Mutations in a nanobody designed against a NUDIX hydrolase

The target was a NUDIX hydrolase from Halobacteria, with the sequence: MDDYALVVNVDAAVVRGDEYLVIERSSEEDHAPGTLAFPGGKVEADVGADAVEETARREVREETGVEVGVVEYVTSGTFVADEGTDCLNVVARCEYESGEPEVREPEEIADAFWIGYEELLAHSDVPEYVAAYAEGVEESR

The starting nanobody (VHH), numbered sequentially rather than by an antibody scheme, was: EVQLVESGGGVVQPGGSLRLSCVASRIDFRRARIAWYRQTPGNQRDWLATIKPGGTTHYADSVKGRFTVSRDNAKNTVYLQMNSLRPEDTALYYCRDVRRDYWGQGTLVTVSS

Folding the sequences together gives this model.
Amino acid sequence: MDDYALVVNVDAAVVRGDEYLVIERSSEEDHAPGTLAFPGGKVEADVGADAVEETARREVREETGVEVGVVEYVTSGTFVADEGTDCLNVVARCEYESGEPEVREPEEIADAFWIGYEELLAHSDVPEYVAAYAEGVEESR
Amino acid sequence: EVQLVESGGGVVQPGGSLRLSCVASRIDFRRARIAWYRQTPGNQRDWLATIKPGGTTHYADSVKGRFTVSRDNAKNTVYLQMNSLRPEDTALYYCRDVRRDYWGQGTLVTVSS
């Protein structure tokens, strides 16, 4: 195994005015309510230059149909995923350009919408780490 | 096109109560996520409360314990019950279809003696 290889994930905190774009994760099972998260996904090996920016743009568009402009690094951190996979998560602030949020991946996403910062922090479906990322993004703006 | 119509605003004394209604049309109301906001002149709209399609609610700290949001799917209506009203609750109150990003026209609440 390669001890120096990390799966890179990008969380795209898309901002429009005072609001953030969030997705609600679907449950294909009846057991659990969905949580709120930023759009995002893994950096693919063939993305090339501007890998974080291009991953953020692609994932936001593919998941929600929203187009973003400026993408700026906010923070990053390592974690170990459920299977023991070593990961690097990169949080990027993305400036909204166009499009209305829609659910393009309904097997994975139950909803997509704009939410204000205060509501995001108060929302019971927002995991603590998502709230912490939102705080970091808010401080960068 | 989504239409949201707020009603129930008016003048009330401090400590009083009002119940606002938001009647929705041309949406799949059972799957709608509806939120209440308020706005004073010169300020941004402040989020107050949200109700999810399944009935789960959450509130801003400023109104928690005093305001209650509820829905009646048979009437395509969301309610905001406002209790223990204070002069600082004076504002134009809006409902919003969060998913479609559509706002009603608002209903005015005035809390004064």
């Amino acid at each position: 195994m390669d001890d120096y290889a990390l799966v890179v994930n990008v969380d795209a905190a898309v901002v429009r005015g005072d609001e953030y774009l969030v997705i609600e994760r679907s449950s294909e099972e009846d057991h659990a309510p969905g949580t709120l998260a930023f759009p995002g996904g893994k950096v693919e090996a063939d993305v090339g230059a501007d890998a974080v920016e291009e991953t953020a743009r692609r994932e936001v568009r593919e998941e929600t149909g929203v187009e973003v402009g400026v993408v700026e690094y906010v923070t990053s951190g390592t974690f170990v995923a459920d299977e023991g996979t070593d990961c690097l998560n990169v949080v990027a602030r993305c400036e909204y350009e166009s499009g209305e949020p829609e659910v393009r991946e309904p097997e994975e996403i139950a909803d997509a919408f704009w939410i204000g910062y205060e509501e995001l922090l108060a929302h019971s479906d927002v995991p603590e780490y998502v709230a912490a990322y939102a705080e970091g993004v808010e401080e960068s703006r | 096109e989504v239409q949201l119509v707020e009603s129930g605003g008016g003048v009330v004394q401090p400590g009083g109560s009002l119940r606002l209604s938001c009647v929705a049309s041309r949406i799949d109301f059972r799957r709608a996520r509806i939120a209440w906001y308020r706005q004073t002149p010169g300020n941004q709209r402040d989020w107050l409360a949200t109700i999810k399609p399944g009935g789960t609610t959450h509130y801003a700290d400023s109104v928690k314990g005093r305001f209650t949001v509820s829905r009646d799917n048979a009437k395509n209506t969301v309610y905001l019950q406002m209790n223990s009203l204070r002069p600082e609750d004076t504002a134009l109150y809006y409902c919003r279809d969060v998913r479609r990003d559509y706002w009603g026209q608002g209903t005015l609440v005035t809390v004064s003696s």

All structures and outcomes described here were computed from models of the binding interface, and none was measured.

The first design carried R99->K in CDR3 and came out far behind the starting nanobody, the initial reference, in the prediction. R99 had formed a salt bridge with target D111, whereas the lysine variant could not be placed reliably on the target. Lysine keeps the positive charge, so the loss may have reflected its shorter reach or its lack of arginine's broad guanidinium group.

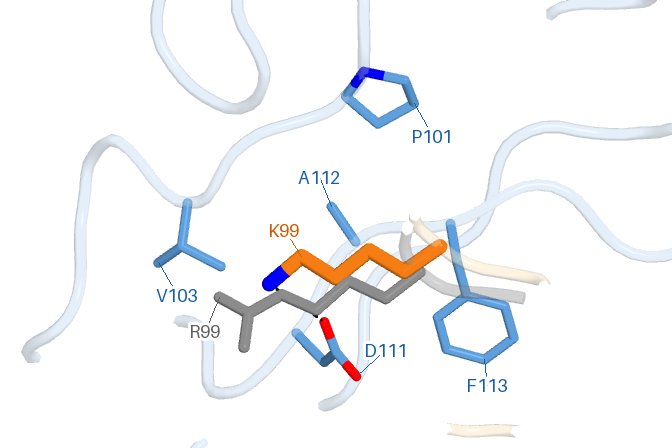
R99->K near target D111, A112 and F113, with the old side chain in gray, the new one in orange and target residues in blue. The close-ups each come from a single predicted structure, whose polar contacts are dashed; the text counts only contacts that most of the models share.

T50->N, in CDR2, was predicted to be beneficial. T50 had hydrogen bonded to target E119, and N50 kept that bond while also packing against the glutamate. Nearby, binder H58 left E119 to rest against target S124 and form hydrogen bonds with it, including to its backbone, while binder K52 lost its salt bridge to target E24. The gain may have come from the fit of the longer amide side chain or from the rearrangement around it. This design became the reference.

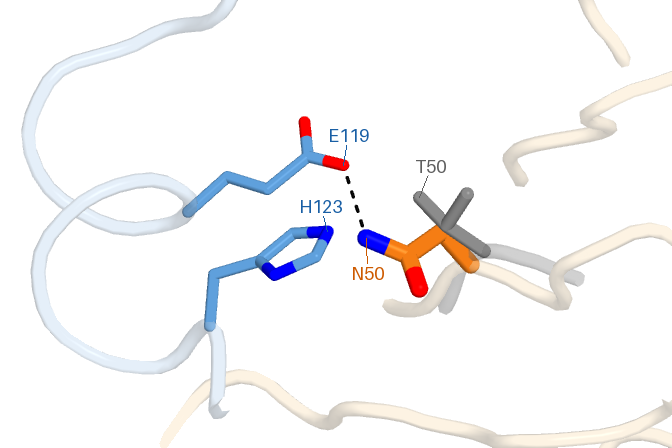
T50->N beside target E119 and H123.

The predicted effect of R33->K, in CDR1, was strongly negative. In the reference, R33 paired with target E24 and lay against target F113, but with lysine no dependable binding mode emerged. A flat guanidinium can engage a carboxylate and an aromatic ring at once, which lysine's compact amine probably did less well. R33 was kept.

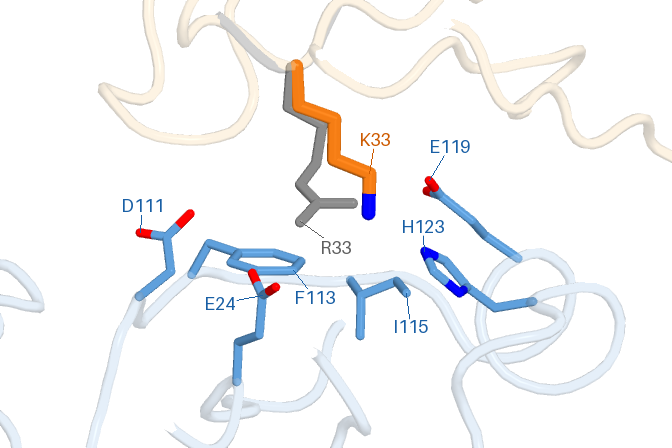
R33->K laid onto the reference pose, near target E24, D111 and F113.

With D101->E in CDR3, the nanobody was expected to be a much weaker binder. D101 had made a salt bridge with target R16, and the variant's placement was too uncertain to show what became of it. Since glutamate has the same charge and one more methylene, side-chain length may have mattered here. The mutation was dropped.

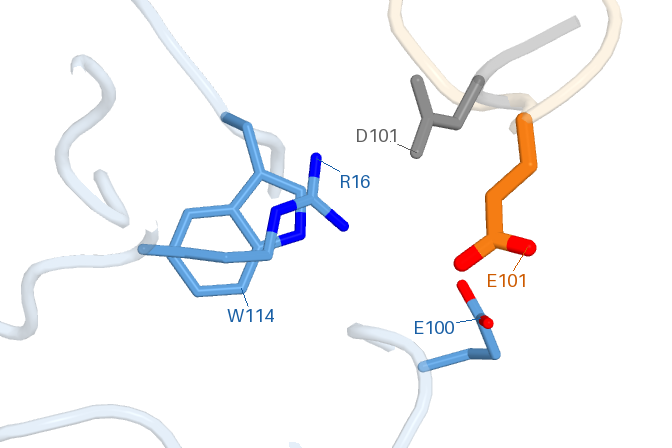
D101->E superimposed on the reference pose, with target R16, E100 and W114.

H58->T, in CDR2, fell far behind in the prediction. The histidine had packed against target H123 and S124 and hydrogen bonded to the latter, while the threonine design gave no trustworthy complex. A short, beta-branched side chain plausibly could not carry its polar group far enough toward this target loop. The reference stayed as it was.

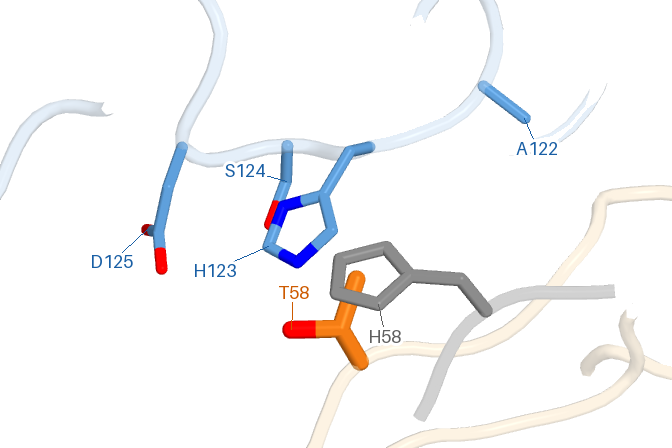
H58->T alongside target A122, H123, S124 and D125.

R96->I, in CDR3, was predicted to be strongly deleterious. R96 sat among mixed charges, bridging to target E19 while lying close to the like-charged target R16. Isoleucine could neither repel the one nor pair with the other, and the design had no well-defined position on the target. This suggested that the salt bridge was worth more than the repulsion cost, and R96 was retained.

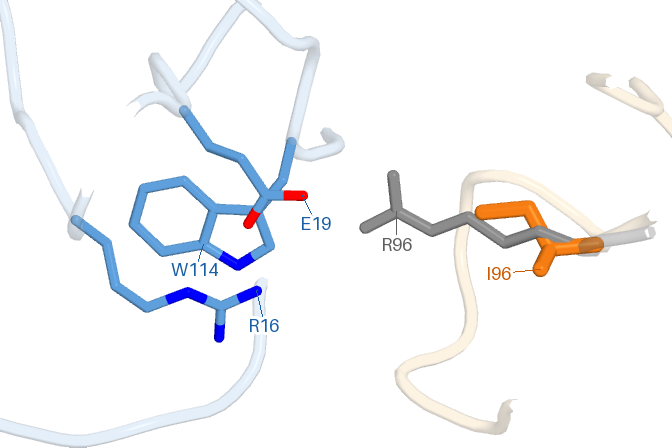
R96->I near target R16, E19 and W114.

R99->Y had a large negative predicted effect and was not carried forward. In this reference, R99 both packed against target D111 and formed a salt bridge with it. Tyrosine offers a flat surface and a hydroxyl but no positive charge, which probably made it a poor partner for the aspartate. The model was too uncertain to assign it any contacts.

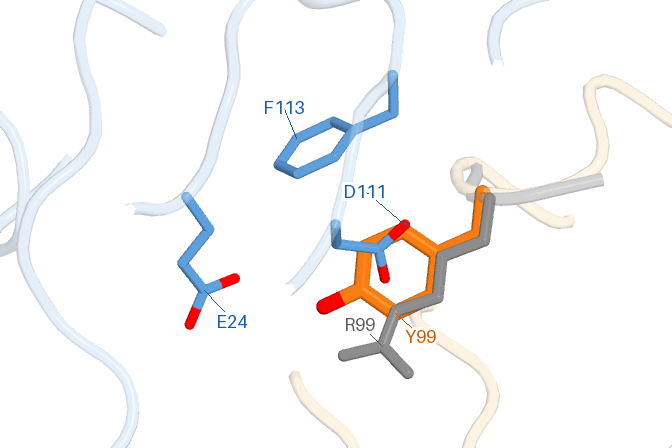
R99->Y with target E24, D111 and F113.

The design with R99->V was expected to bind much more weakly than the reference. Small and nonpolar, valine could supply neither the reach nor the charge that arginine had brought to target D111. No reliable arrangement of the two proteins was found, and the mutation was set aside.

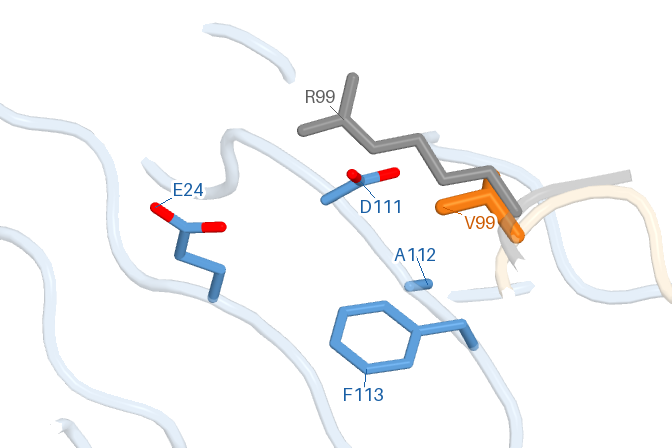
R99->V near target E24, D111, A112 and F113.

R99->F came out far behind in the prediction. It gave up the charge that had paired with target D111 and left the binding mode unresolved. Although target F113 lay nearby as a possible aromatic partner, a hydrophobic ring apparently could not make up for an ion pair on this acidic patch. R99 stayed.

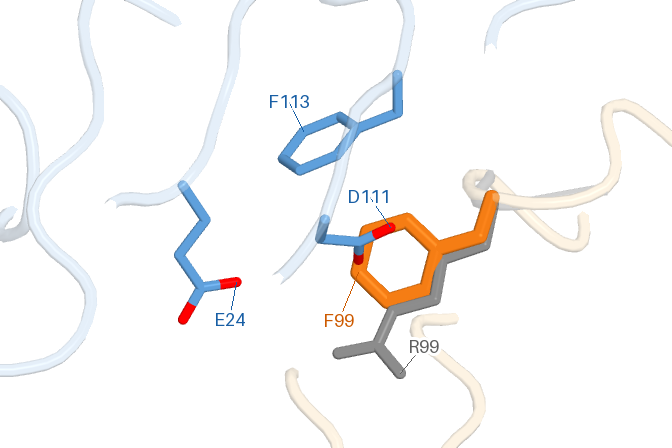
R99->F laid onto the reference pose, beside target E24, D111 and F113.

V98->Y, in CDR3, came out far ahead in the prediction. V98 had packed against target F113, and Y98 preserved that contact while adding a hydrogen bond to target E119. Tyrosine seemed to suit a site with an aromatic ring and a carboxylate both within reach, since its ring could cover the first while its hydroxyl extended to the second. The new reference carried T50->N/V98->Y.

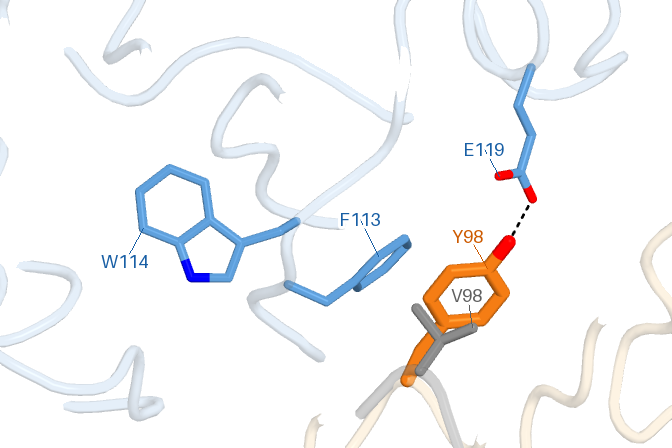
V98->Y with target F113, W114 and E119.

R33->W was predicted to be highly deleterious. In this reference, R33 formed salt bridges with target E24 and D111 and leaned on F113. Tryptophan kept the F113 contact and also touched target H123, as binder K52 now did, but the salt bridges from position 33 were gone. The added packing apparently did not compensate for them, and the arginine was kept.

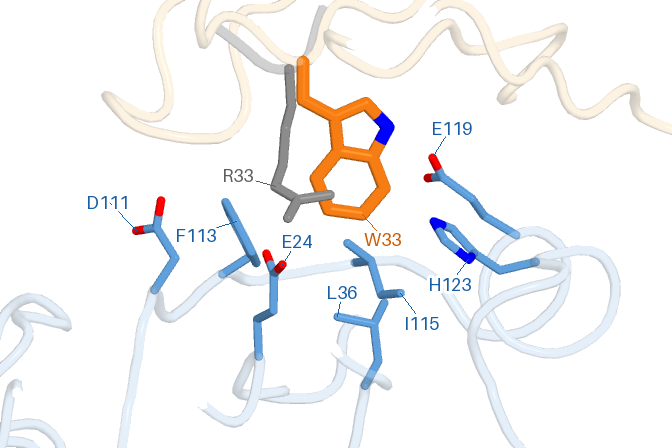
R33->W among target E24, D111, F113, I115 and H123.

D101->E, now made in the Y98 background, had a strongly negative predicted effect. The reference still held the salt bridge from D101 to target R16, and the glutamate variant again lacked a credible placement. The tyrosine nearby in CDR3 had evidently not made the longer acid tolerable, so D101 remained.

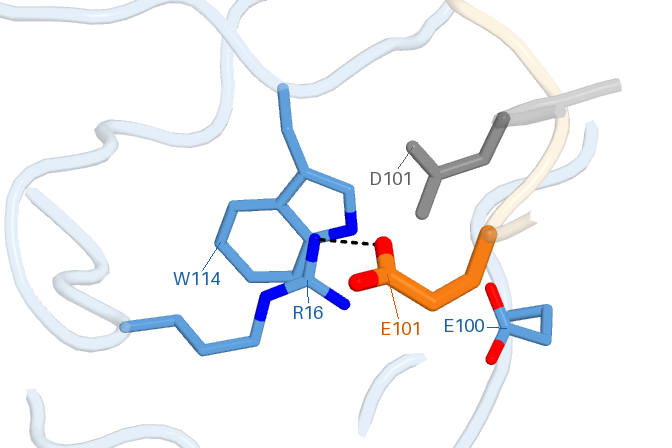
D101->E near target R16, E100 and W114.

With R96->N, the design was expected to be a far weaker binder. N96 made no consistent contact with the target, and binder R100 took over both the salt bridge to target E19 and the position close to R16. Meanwhile, the bridges from binder R99 to target D111 and from binder D101 to target R16 disappeared. R96 may therefore have helped hold CDR3 where its other charges could meet their partners. The reference was unchanged.

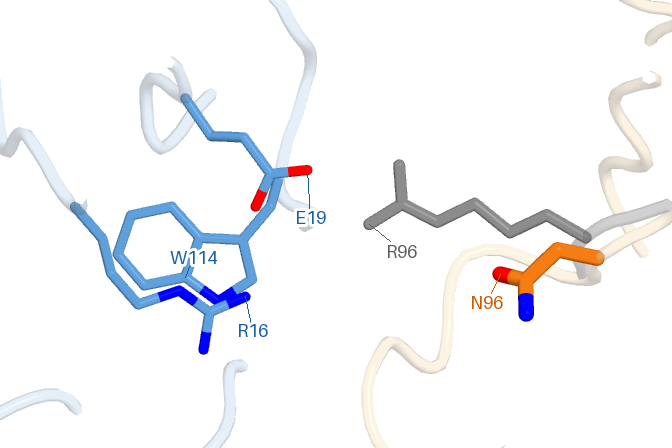
R96->N beside target R16, E19 and W114.

R96->D landed far behind in the prediction and was discarded. An aspartate might in principle have attracted target R16, but it also put a negative charge where arginine had paired with target E19, and no convincing complex resulted. Together with the isoleucine and asparagine designs, this pointed to a preference for a long, positive side chain here.

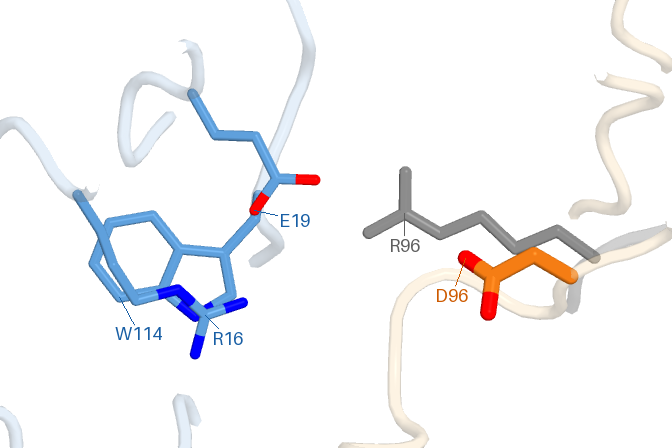
R96->D with target R16, E19 and W114.

The predicted effect of H58->N was positive. N58 no longer packed against target S124, but it kept the hydrogen bonding to that residue, backbone included, and the contact with target H123. Elsewhere, binder R99 regained packing against target D111. Asparagine's amide can mimic the polar atoms of a histidine ring in a way that threonine cannot, which may explain why it was tolerated, though the contacts did not clearly explain the gain. The reference became T50->N/H58->N/V98->Y.

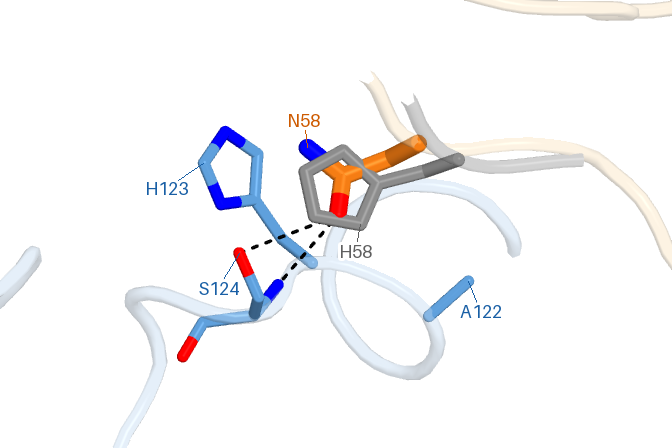
H58->N next to target A122, H123 and S124.

P53->G, in CDR2, was predicted to be neutral. Neither residue made a lasting contact with the target, and exchanging rigid proline for flexible glycine seemed to matter little to the interface. The mutation was not adopted.

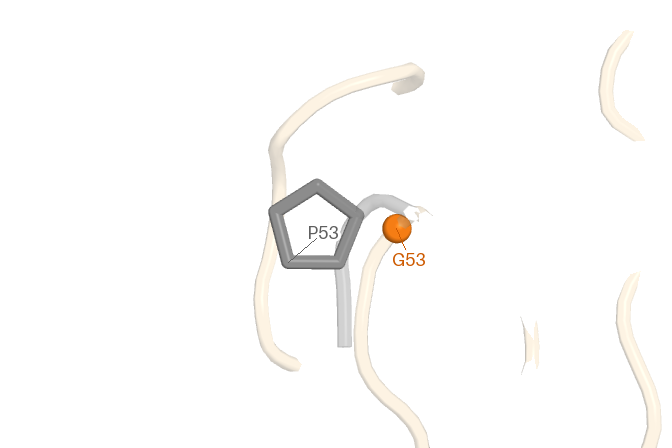
P53->G, with no target residue close enough to be drawn.

R30->S, in CDR1, came out about level with the reference in the prediction. Neither the arginine nor the serine engaged the target consistently, so this positive charge probably contributed little without a partner. R30 was left in place.

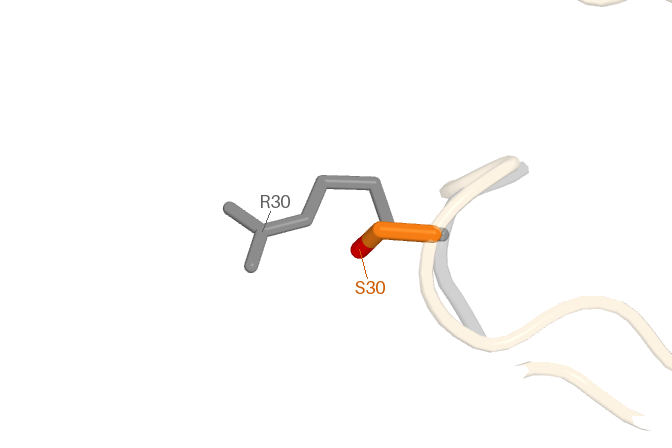
R30->S, with no target residue near enough to appear.

R99->K, this time on the T50->N/H58->N/V98->Y reference, was predicted to be deleterious. The penalty was smaller than in the starting nanobody, and the lysine's contacts could now be read: K99 kept the salt bridge with target D111 but lost arginine's packing against it. That suggested a role for shape as well as charge, and R99 was retained.

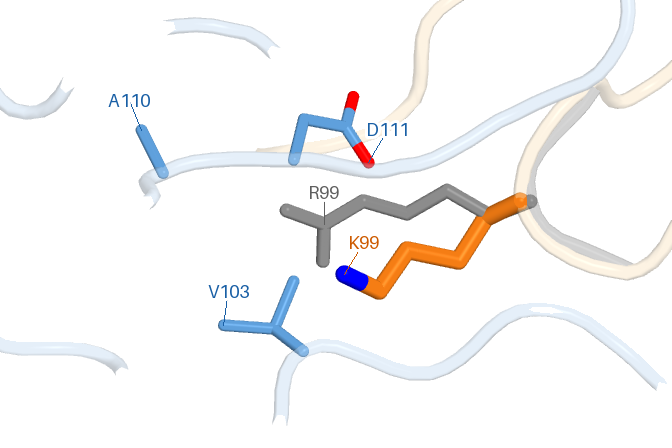
R99->K near target V103, A110 and D111.

The best design overall was T50->N/H58->N/V98->Y, which had a confidently modelled interface and came out far ahead of the starting nanobody in the prediction. Its sequence was: EVQLVESGGGVVQPGGSLRLSCVASRIDFRRARIAWYRQTPGNQRDWLANIKPGGTTNYADSVKGRFTVSRDNAKNTVYLQMNSLRPEDTALYYCRDYRRDYWGQGTLVTVSS

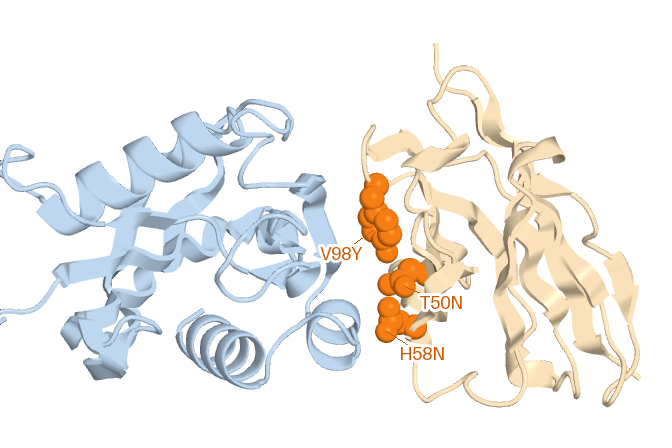
The whole final complex, with the target in pale blue, the binder in pale orange and the side chains changed by T50->N/H58->N/V98->Y as orange spheres.

The predictions favored a binder that met this largely acidic surface with well-placed positive charges. In the final design, binder R33 bridged target E24 and D111 while resting on F113, binder R96 paired with target E19, and binder R99 paired with target D111. Arginine was preferred to every replacement tried at those positions, and the short acid at binder D101 was preferred opposite target R16. Binder K52 bridged target E24 and D125, and the binder's framework W47 lay against target E118, E119 and A122 with a hydrogen bond to E119, although neither position was varied.

The predicted gains came from neutral side chains able to hydrogen bond. The largest was from tyrosine at binder position 98, which in the final model covered target F113 and I115 and reached E119. Asparagine was favored at binder position 50 for target E119, and at position 58 for target H123 and S124. Changes at the noncontacting binder positions 30 and 53 made little difference. The predictions argued against trading the interface arginines for aromatic, aliphatic or short polar residues, against threonine at position 58, and against assuming that an equal charge would be enough, whether lysine at 33 and 99 or glutamate at 101.